Researcher: The target is an amidohydrolase family protein from Actinomycetes.

Target sequence: MPTNDFTATDAHGATAPATLYTGIVLYSAKDPEASAMLVADGLIAWTGPEDTAEMLHGDAERVDATGCLVTPGFVDAAASADGSAPAPSEEARAASLGIVLRLPGPTGTREGVRVVAPVSESADYLDLLADGTPLAFGSAGDPAAKDPWDWVRGAARTSPAAQRISDRAAFLAASRGGQRVAGHRHPGTLRTGLEATFVVWEPWDLTVRSHAERVEHWSTDPRSRTPLLPDLDQGSPRALRTVVDGRIVHDRLAQDGA

Starting minibinder: MRPFKATAWVEKIDGKDYLVVEYASGEEHYIPIEEAEHISVEGFRNENGKLIKVEVSLEVIESLLKEASKGSKVYKEVTVLEN

Predicted structure:
């Protein structure tokens, strides 16, 4: 088992010790039992149980994120209606919503991915996925469509019943799908060795449920390796911290969200 | 059961081998291979409690395991049937 003592530079410009997030629920099929995550040198350096983290990484700067879900960040795969570069003035608002990357348009098929923006317009989501076509979501620059949790809700709940997809499929369209459109600059997953690009969400009721049908919750057993998501029937969690390449680009953790 | 095109490979996690099945959505399922001899490859339950069946032969799984032991990652297209 690797043990690392190393220092990370955060978005505020100072060299800092590695940062250890504790008490988390990690969105990871590969390490679904992880309750701690170490960030160092702009990378996810380690994930695992919190008690192991305290033993191995006690020198790290601790961030108590108890009850917080940590996920990959959202990607706005078509952040403007006309394909122009996303406005720099909107970067802070996007980060506050958990968006880690904004791409110019257009919509349509790009890099083998069907880009749908805004999601309020229905498409054949389930048929596309069953046929092997990945999805990506975006705002199309529409002020009413800039909250990515609304993209998830729209695809999973408001689309025609025959085309509704699970919350998890819709979340991945809103996150990993855009990374695919960007040429796989980041794999859109959280695992050791990858760029530390993620969102810490305020504590929320978590679920694996699909609105297309009701299911029992036994599949939340960590051995099933099913990642959890917020229960979006109760609104949307706020992003407490958004991190891009190890840099904190939005932060409410010490002030509002803990 | 509805068919979905997907991709499968073998990955080792904490000394255990898994058949990983990825849908076009990017959703991944990790099926423990050491338990495959006790569990039919015809089905397991997904996160929604639905029975799903990965259409893959034990011969293909053994081939993927062999490649993974060499440090190679080989992807196979598979069909997943969902209830």
């Amino acid at each position: 088992m690797p043990t690392n003592d190393f220092t990370a530079t955060d978005a505020h410009g100072a060299t800092a010790p590695a940062t250890l997030y504790t008490g988390i629920v990690l969105y990871s099929a590969k390490d679904p039992e992880a309750s701690a995550m170490l960030v160092a040198d702009g990378l996810i350096a380690w994930t695992g149980p919190e008690d192991t983290a305290e033993m191995l990484h006690g020198d790290a700067e601790r961030v108590d994120a108890t009850g917080c879900l940590v996920t990959p960040g959202f990607v706005d795969a078509a952040a403007s209606a006309d394909g122009s570069a996303p406005a720099p003035s909107e970067e802070a608002r996007a980060a506050s919503l958990g968006i880690v990357l904004r791409l110019p348009g257009p919509t349509g098929t790009r890099e083998g991915v069907r880009v749908v923006a805004p999601v309020s317009e229905s498409a054949d989501y389930l048929d596309l996925l069953a046929d092997g076509t990945p999805l990506a979501f975006g705002s199309a620059g529409d002020p009413a469509a800039k909250d990515p949790w609304d993209w998830v809700r729209g695809a999973a709940r408001t689309s025609p019943a025959a085309q509704r997809i699970s919350d998890r499929a819709a979340f991945l369209a809103a996150s990993r799908g855009g990374q695919r459109v960007a040429g796989h600059r980041h794999p859109g997953t959280l695992r050791t060795g990858l760029e530390a690009t993620f969102v810490v969400w305020e504590p929320w009721d978590l679920t694996v449920r699909s609105h297309a049908e009701r299911v029992e919750h036994w599949s939340t057993d960590p051995r099933s390796r099913t990642p959890l998501l917020p229960d979006l029937d109760q609104g949307s969690p706020r992003a407490l911290r958004t991190v891009v390449d190890g840099r904190i680009v939005h932060d409410r953790l010490a002030q509002d969200g803990a | 059961m509805r068919p979905f095109k997907a991709t499968a490979w073998v990955e080792k996690i904490d000394g255990k081998d898994y058949l990983v099945v990825e849908y076009a959505s990017g959703e991944e399922h990790y099926i423990p291979i050491e338990e495959a001899e006790h569990i039919s490859v015809e089905g397991f339950r997904n996160e929604n409690g639905k029975l799903i069946k990965v259409e893959v032969s034990l011969e293909v799984i053994e081939s993927l395991l062999k490649e993974a032991s060499k440090g190679s990652k080989v992807y196979k297209e598979v069909t997943v049937l969902e209830n």

All structures and binding outcomes here are computed, not measured.

Up, down or flat: how do the binder replacements Lys5 to Leu and Arg45 to Lys affect binding?

Modeller: Down, by prediction. In strand 1, Leu5 keeps the backbone hydrogen bond to target Ala130 but loses lysine's packing and salt bridge with Asp131. In strand 4, the shorter Lys45 gives up arginine's packing on target Trp218. Either loss could matter.

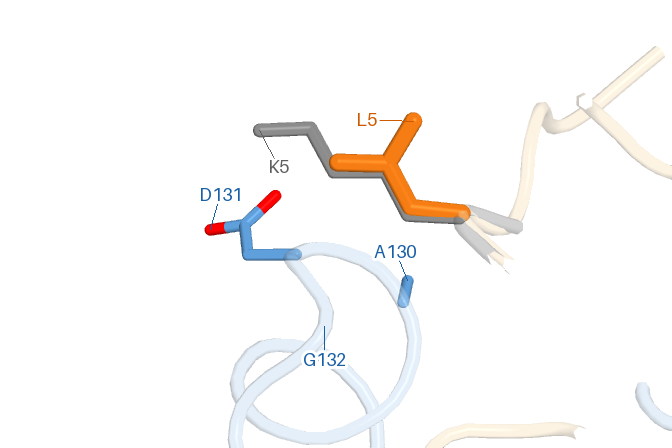
Lys5 to Leu near Ala130 and Asp131, with the old side chain gray, the new orange and target residues blue. The close-ups each come from a single predicted structure, whose polar contacts are dashed; the text counts only contacts that most of the models share.

Researcher: How do Glu22 to Gln and Ser25 to Asp change affinity?

Modeller: They probably lower it sharply, and the variant has no reliable placement. Glu22, in strand 2, paired with target Arg176, while Ser25, in a loop, lay against target Leu129 and Ala169. Neutralizing a salt bridge and pushing charge against nonpolar residues are both plausible costs.

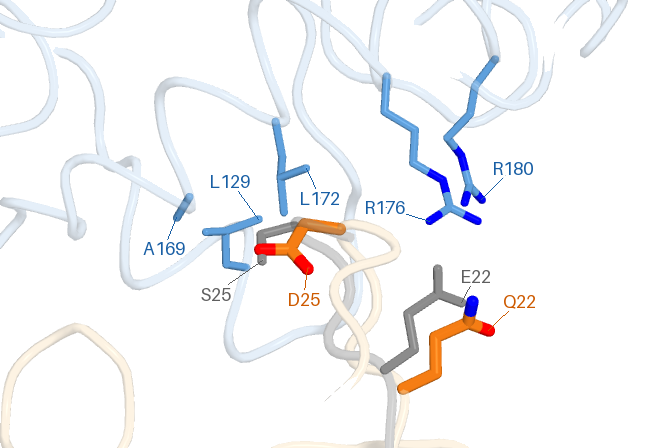
Ser25 to Asp and Glu22 to Gln near target Leu129, Ala169 and Arg176.

Researcher: Gain, loss or no change from Glu22 to Trp and Glu27 to Leu?

Modeller: A large predicted loss. Trp22 and, in strand 3, Leu27 still pack against target Arg176 and Arg168 respectively, but both salt bridges disappear and the binder shifts. Hydrophobic contact seems a poor substitute for pairing with these arginines.

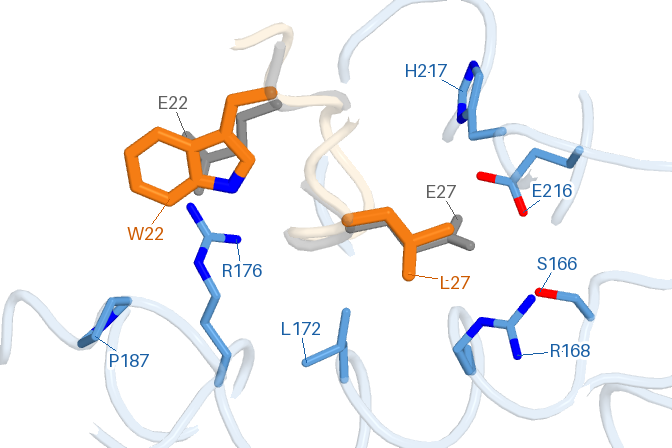
Glu27 to Leu and Glu22 to Trp near target Arg168, Leu172 and Arg176.

Researcher: Do Glu11 to Lys and Ala24 to Gln improve binding, or are they a liability?

Modeller: They're a severe liability in the model, leaving the docking uncertain. Glu11, in strand 1, paired with target Lys30, which a lysine would tend to repel. Ala24, in the loop, nestled against target Leu129, Gly132 and Thr133, where glutamine may not fit.

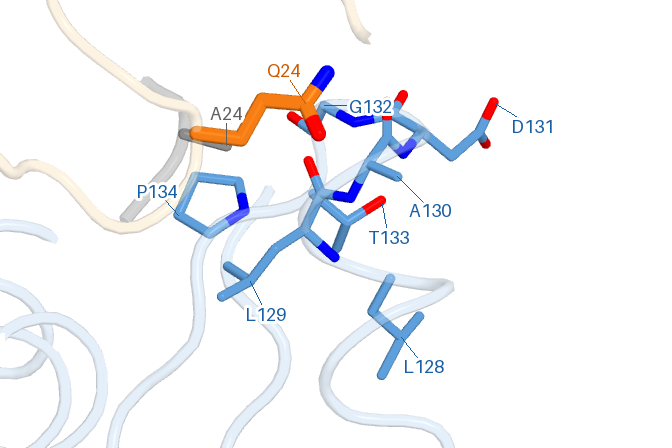
Ala24 to Gln, overlaid on the template's pose, near target Leu129, Gly132 and Thr133.

Researcher: What do Arg2 to Met and Phe4 to Tyr do to the strength of the complex?

Modeller: They're expected to weaken it greatly. In strand 1, Arg2 paired with target Asp127, and Phe4 covered target Leu126, Leu129 and Ala130. The binder moves, and both new residues pack only on Ala130. The missing charge or a hydroxyl near the leucines could be responsible.

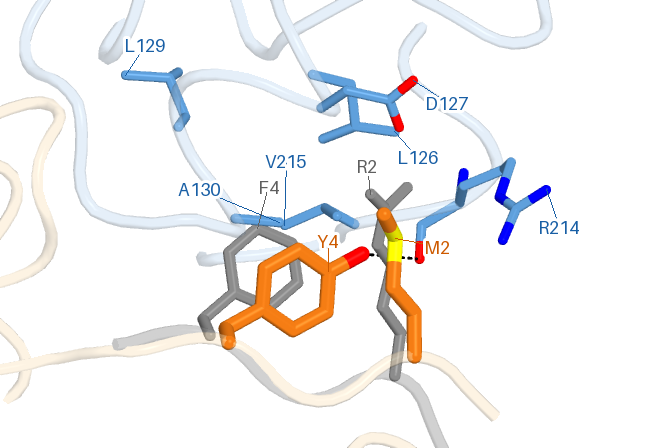
Phe4 to Tyr and Arg2 to Met near target Leu126, Asp127 and Ala130.

Researcher: Is Ser25 to Ala with Glu27 to Arg a gain-of-affinity pair?

Modeller: No, predicted affinity falls steeply, with no dependable binding position. Arg27 would set a positive charge against target Arg168, the glutamate's former partner. That seems likelier to hurt than losing serine's hydroxyl beside target Leu129, though the effects aren't separated.

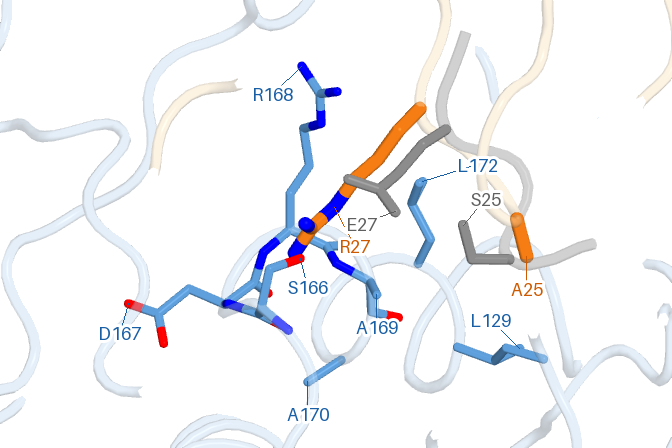
Glu27 to Arg and Ser25 to Ala, overlaid on the template's pose, near target Leu129, Arg168 and Ala169.

Researcher: Does binding go up, down or stay flat with Glu28 to Ile and Glu47 to Lys?

Modeller: Down, as modelled. In strand 3, Ile28 trades a salt bridge with target Arg176 for packing on Thr189. Loop residue Glu47 paired with target Arg168 and touched Val208, Ser219 and Thr226. In the shifted complex, Lys47 only grazes target Asp221 and Arg223, perhaps repelled from its old site.

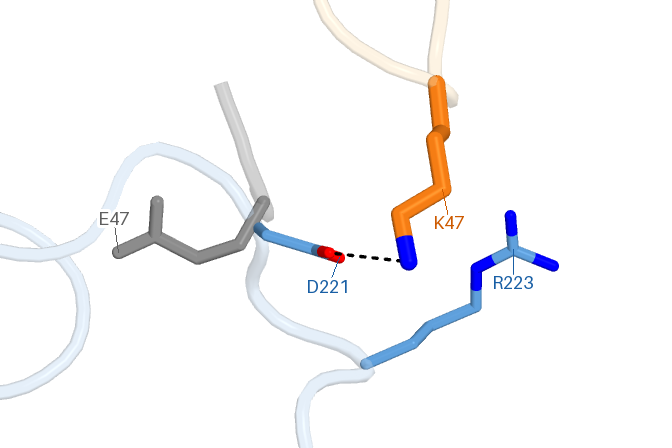
Glu47 to Lys near target Asp221 and Arg223, with the old binder overlaid on the new pose.

Researcher: What happens to affinity with Ala24 to Asn and Glu27 to Ser?

Modeller: It probably drops a long way, and the binder's position becomes unclear. Asparagine may crowd alanine's niche by target Gly132, while serine cannot form the salt bridge with target Arg168.

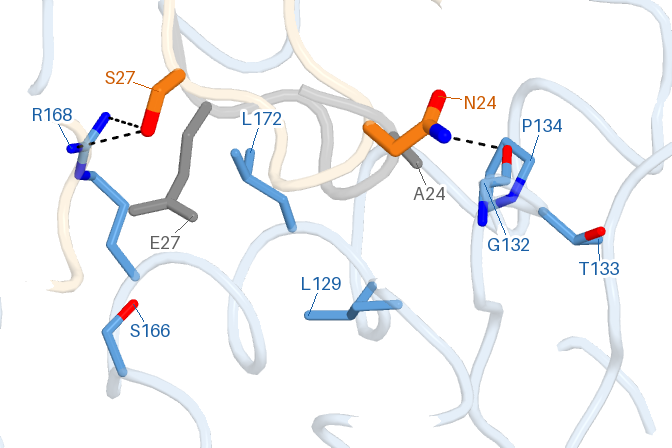
Ala24 to Asn and Glu27 to Ser near target Leu129, Gly132 and Arg168.

Researcher: Do Glu11 to Trp and Tyr18 to Gln bring a gain, a loss or no change?

Modeller: A predicted loss. Trp11 lies against target Lys30 without the charge pairing, and the binder shifts. Tyr18, in strand 2, only brushed target Arg225, and Gln18 makes no lasting contact, so the salt bridge looks the likelier cost.

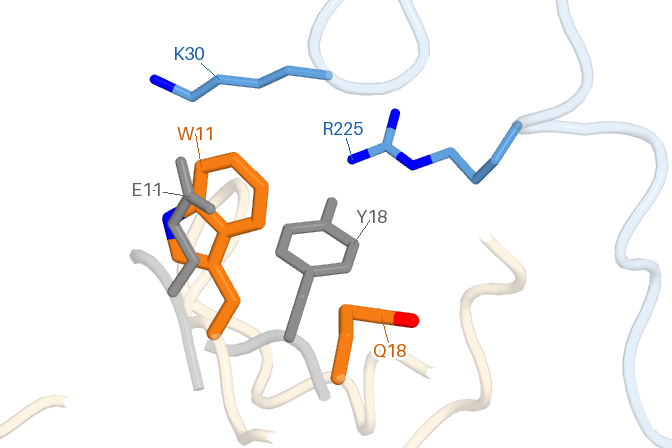
Glu11 to Trp and Tyr18 to Gln near target Lys30 and Arg225.

Researcher: Are Pro3 to Lys and Glu47 to Gln an improvement or a liability?

Modeller: They improve predicted binding, and this variant becomes the template. Position 3, in strand 1, just grazes target Ala130 either way. Gln47 gives up the salt bridge but packs on target Arg168 and gains a backbone hydrogen bond with Thr226. The binder resettles, pairing its Asp14 and Lys16 with target Arg223 and Asp221. Those pairs may explain the gain, but neither replacement can be credited alone.

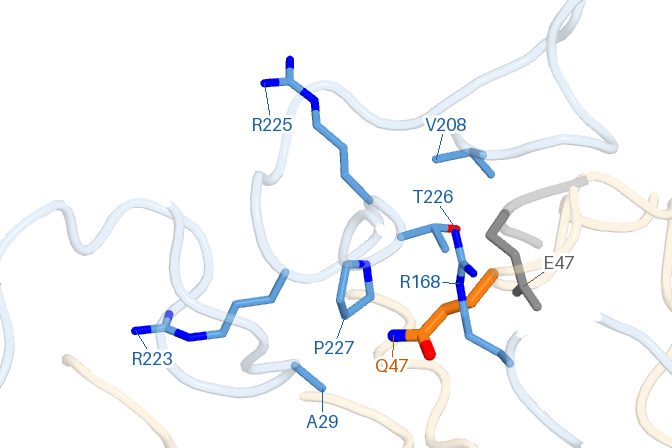
Glu47 to Gln near target Arg168 and Thr226.

Researcher: How does the complex's strength respond to Phe4 to Gly and Ile13 to Ala?

Modeller: It's predicted to weaken. Both remove hydrophobic bulk from strand 1: Gly4 leaves target Leu126, and Ala13 keeps target Arg223 but loses Lys30. Binder Lys5 also detaches from Ala130 and Asp131, suggesting the phenyl ring helps seat its neighbour.

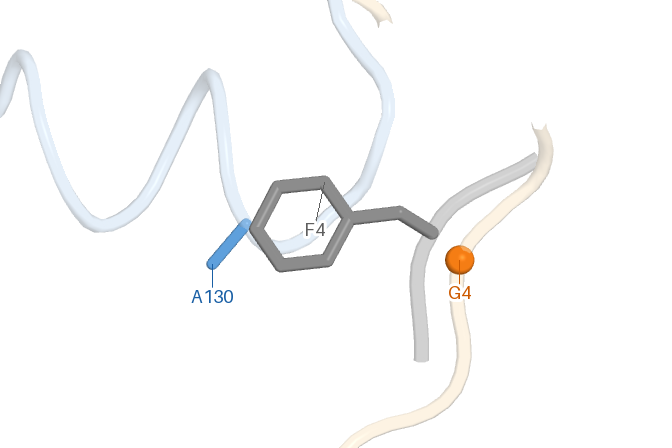
Phe4 to Gly near target Ala130, with the old binder overlaid on the new pose.

Researcher: Does affinity gain from Arg2 to His and Ile31 to Val?

Modeller: No, computed affinity is much reduced. Histidine, shorter and mostly neutral, leaves target Asp127 for Arg214. The binder moves, breaking the salt bridges of its Asp14 and Lys16. Val31, in strand 3, loses only a faint touch on target Ser224, so position 2 is the stronger suspect.

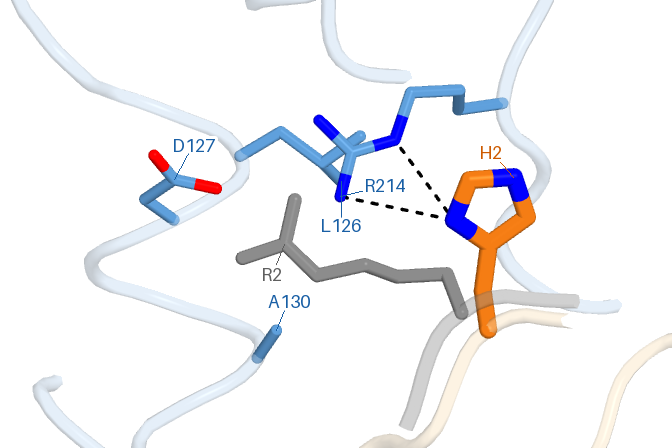
Arg2 to His near target Asp127 and Arg214.

Researcher: Up, down or flat for Lys5 to Val and Tyr30 to Gln?

Modeller: The prediction is down. Val5 keeps the backbone bond and packs on target Asp131, but cannot pair with its charge. In strand 3, Gln30 loses the ring's packing on target Ala29 and Arg223, along with a backbone hydrogen bond to Ser224.

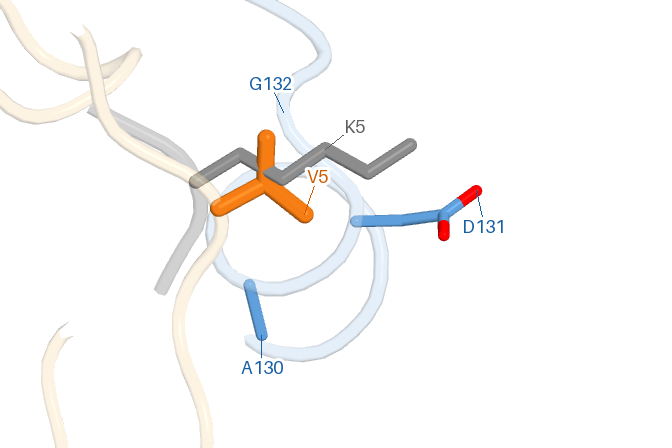
Lys5 to Val near target Ala130, Asp131 and Gly132.

Researcher: How do Asn46 to Gln and Asn48 to Gln alter affinity?

Modeller: They probably lower it greatly. Asn46, in strand 4, skimmed target His211, while loop residue Asn48 hydrogen-bonded to target Ser166 and Ser210. Neither glutamine holds a contact, and the displaced binder loses its Asp14 and Lys16 salt bridges. The longer side chains may disturb the turn.

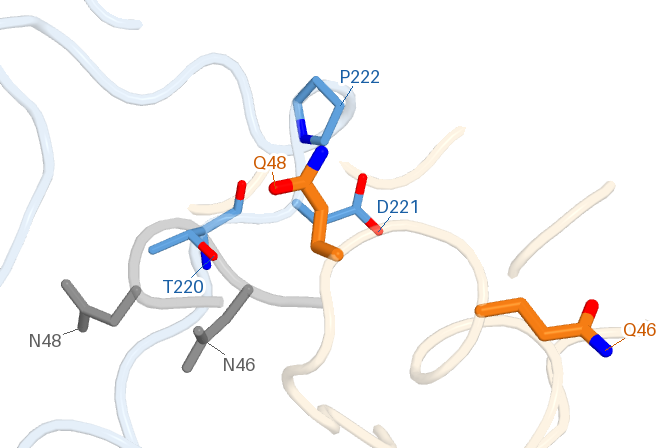
Asn48 to Gln and Asn46 to Gln near target Thr220, Asp221 and Pro222, with the old binder overlaid on the new pose.

Researcher: Gain, loss or no change from Trp9 to Arg and His38 to Lys?

Modeller: A predicted gain, making this the template. Neither position, in strand 1 and helix 1 respectively, steadily touches the target before or after. Binder Glu28 even loses its salt bridge with target Arg176, so the contacts don't explain the result.

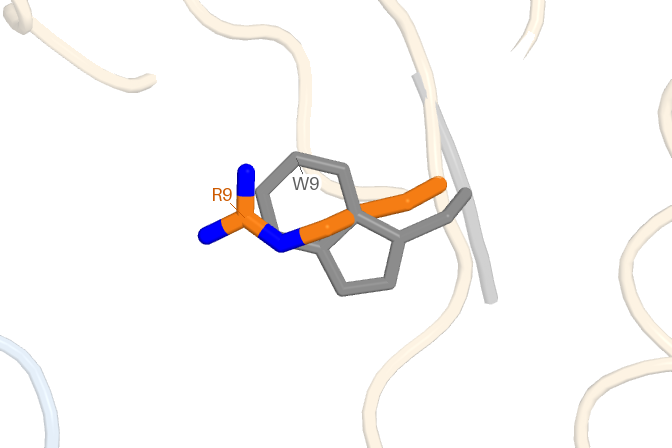
Trp9 to Arg, with no target residue close enough to draw.

Researcher: Do Glu42 to Asp and Leu81 to Lys help binding or hinder it?

Modeller: They're expected to hinder it. The binder shifts, yet neither position, in helix 1 and strand 6 respectively, has a lasting target contact in either design. The cause is unclear, though aspartate generally suits helices less well.

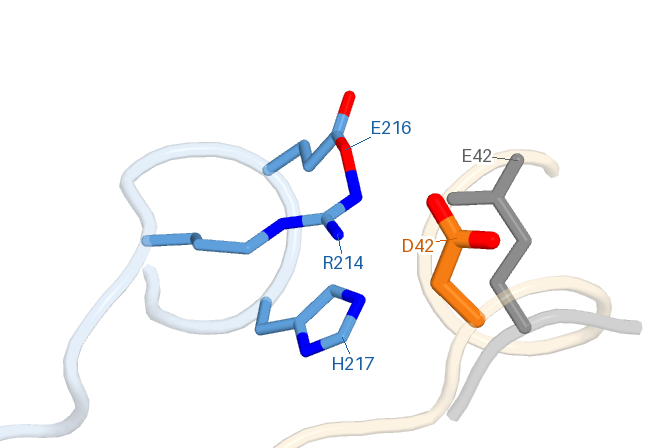
Glu42 to Asp near target Arg214, Glu216 and His217.

Researcher: Which design is best overall?

Modeller: The template carrying Pro3 to Lys, Trp9 to Arg, His38 to Lys and Glu47 to Gln. It is predicted to bind far better than the start, with a confidently modelled interface.

Its sequence: MRKFKATARVEKIDGKDYLVVEYASGEEHYIPIEEAEKISVEGFRNQNGKLIKVEVSLEVIESLLKEASKGSKVYKEVTVLEN

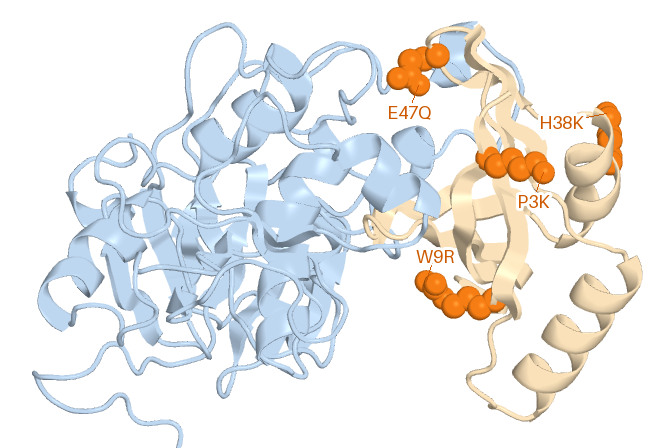
The final complex, with the target pale blue, the binder pale orange and side chains differing from the start as orange spheres.

Researcher: What does this target want from a binder?

Modeller: Since replacements came in pairs, individual preferences are inferences. The predictions favor matched charges: binder Arg2 and Lys5 facing target Asp127 and Asp131, and binder Glu11, Glu22 and Glu27 facing target Lys30, Arg176 and Arg168.

They favor aromatic rings too, with binder Phe4 on target Leu126 and Ala130, Tyr30 on Ala29 and Arg225, and Phe44 on Trp218. Binder positions 24 and 25 seem to need small side chains against target Leu129, while position 47 accepts neutral glutamine, which ends up against target Arg209.

They disfavor neutralizing or reversing those matched charges, removing the rings at 4 and 30, enlarging residues 24 and 25, and lengthening the asparagines at 46 and 48 together.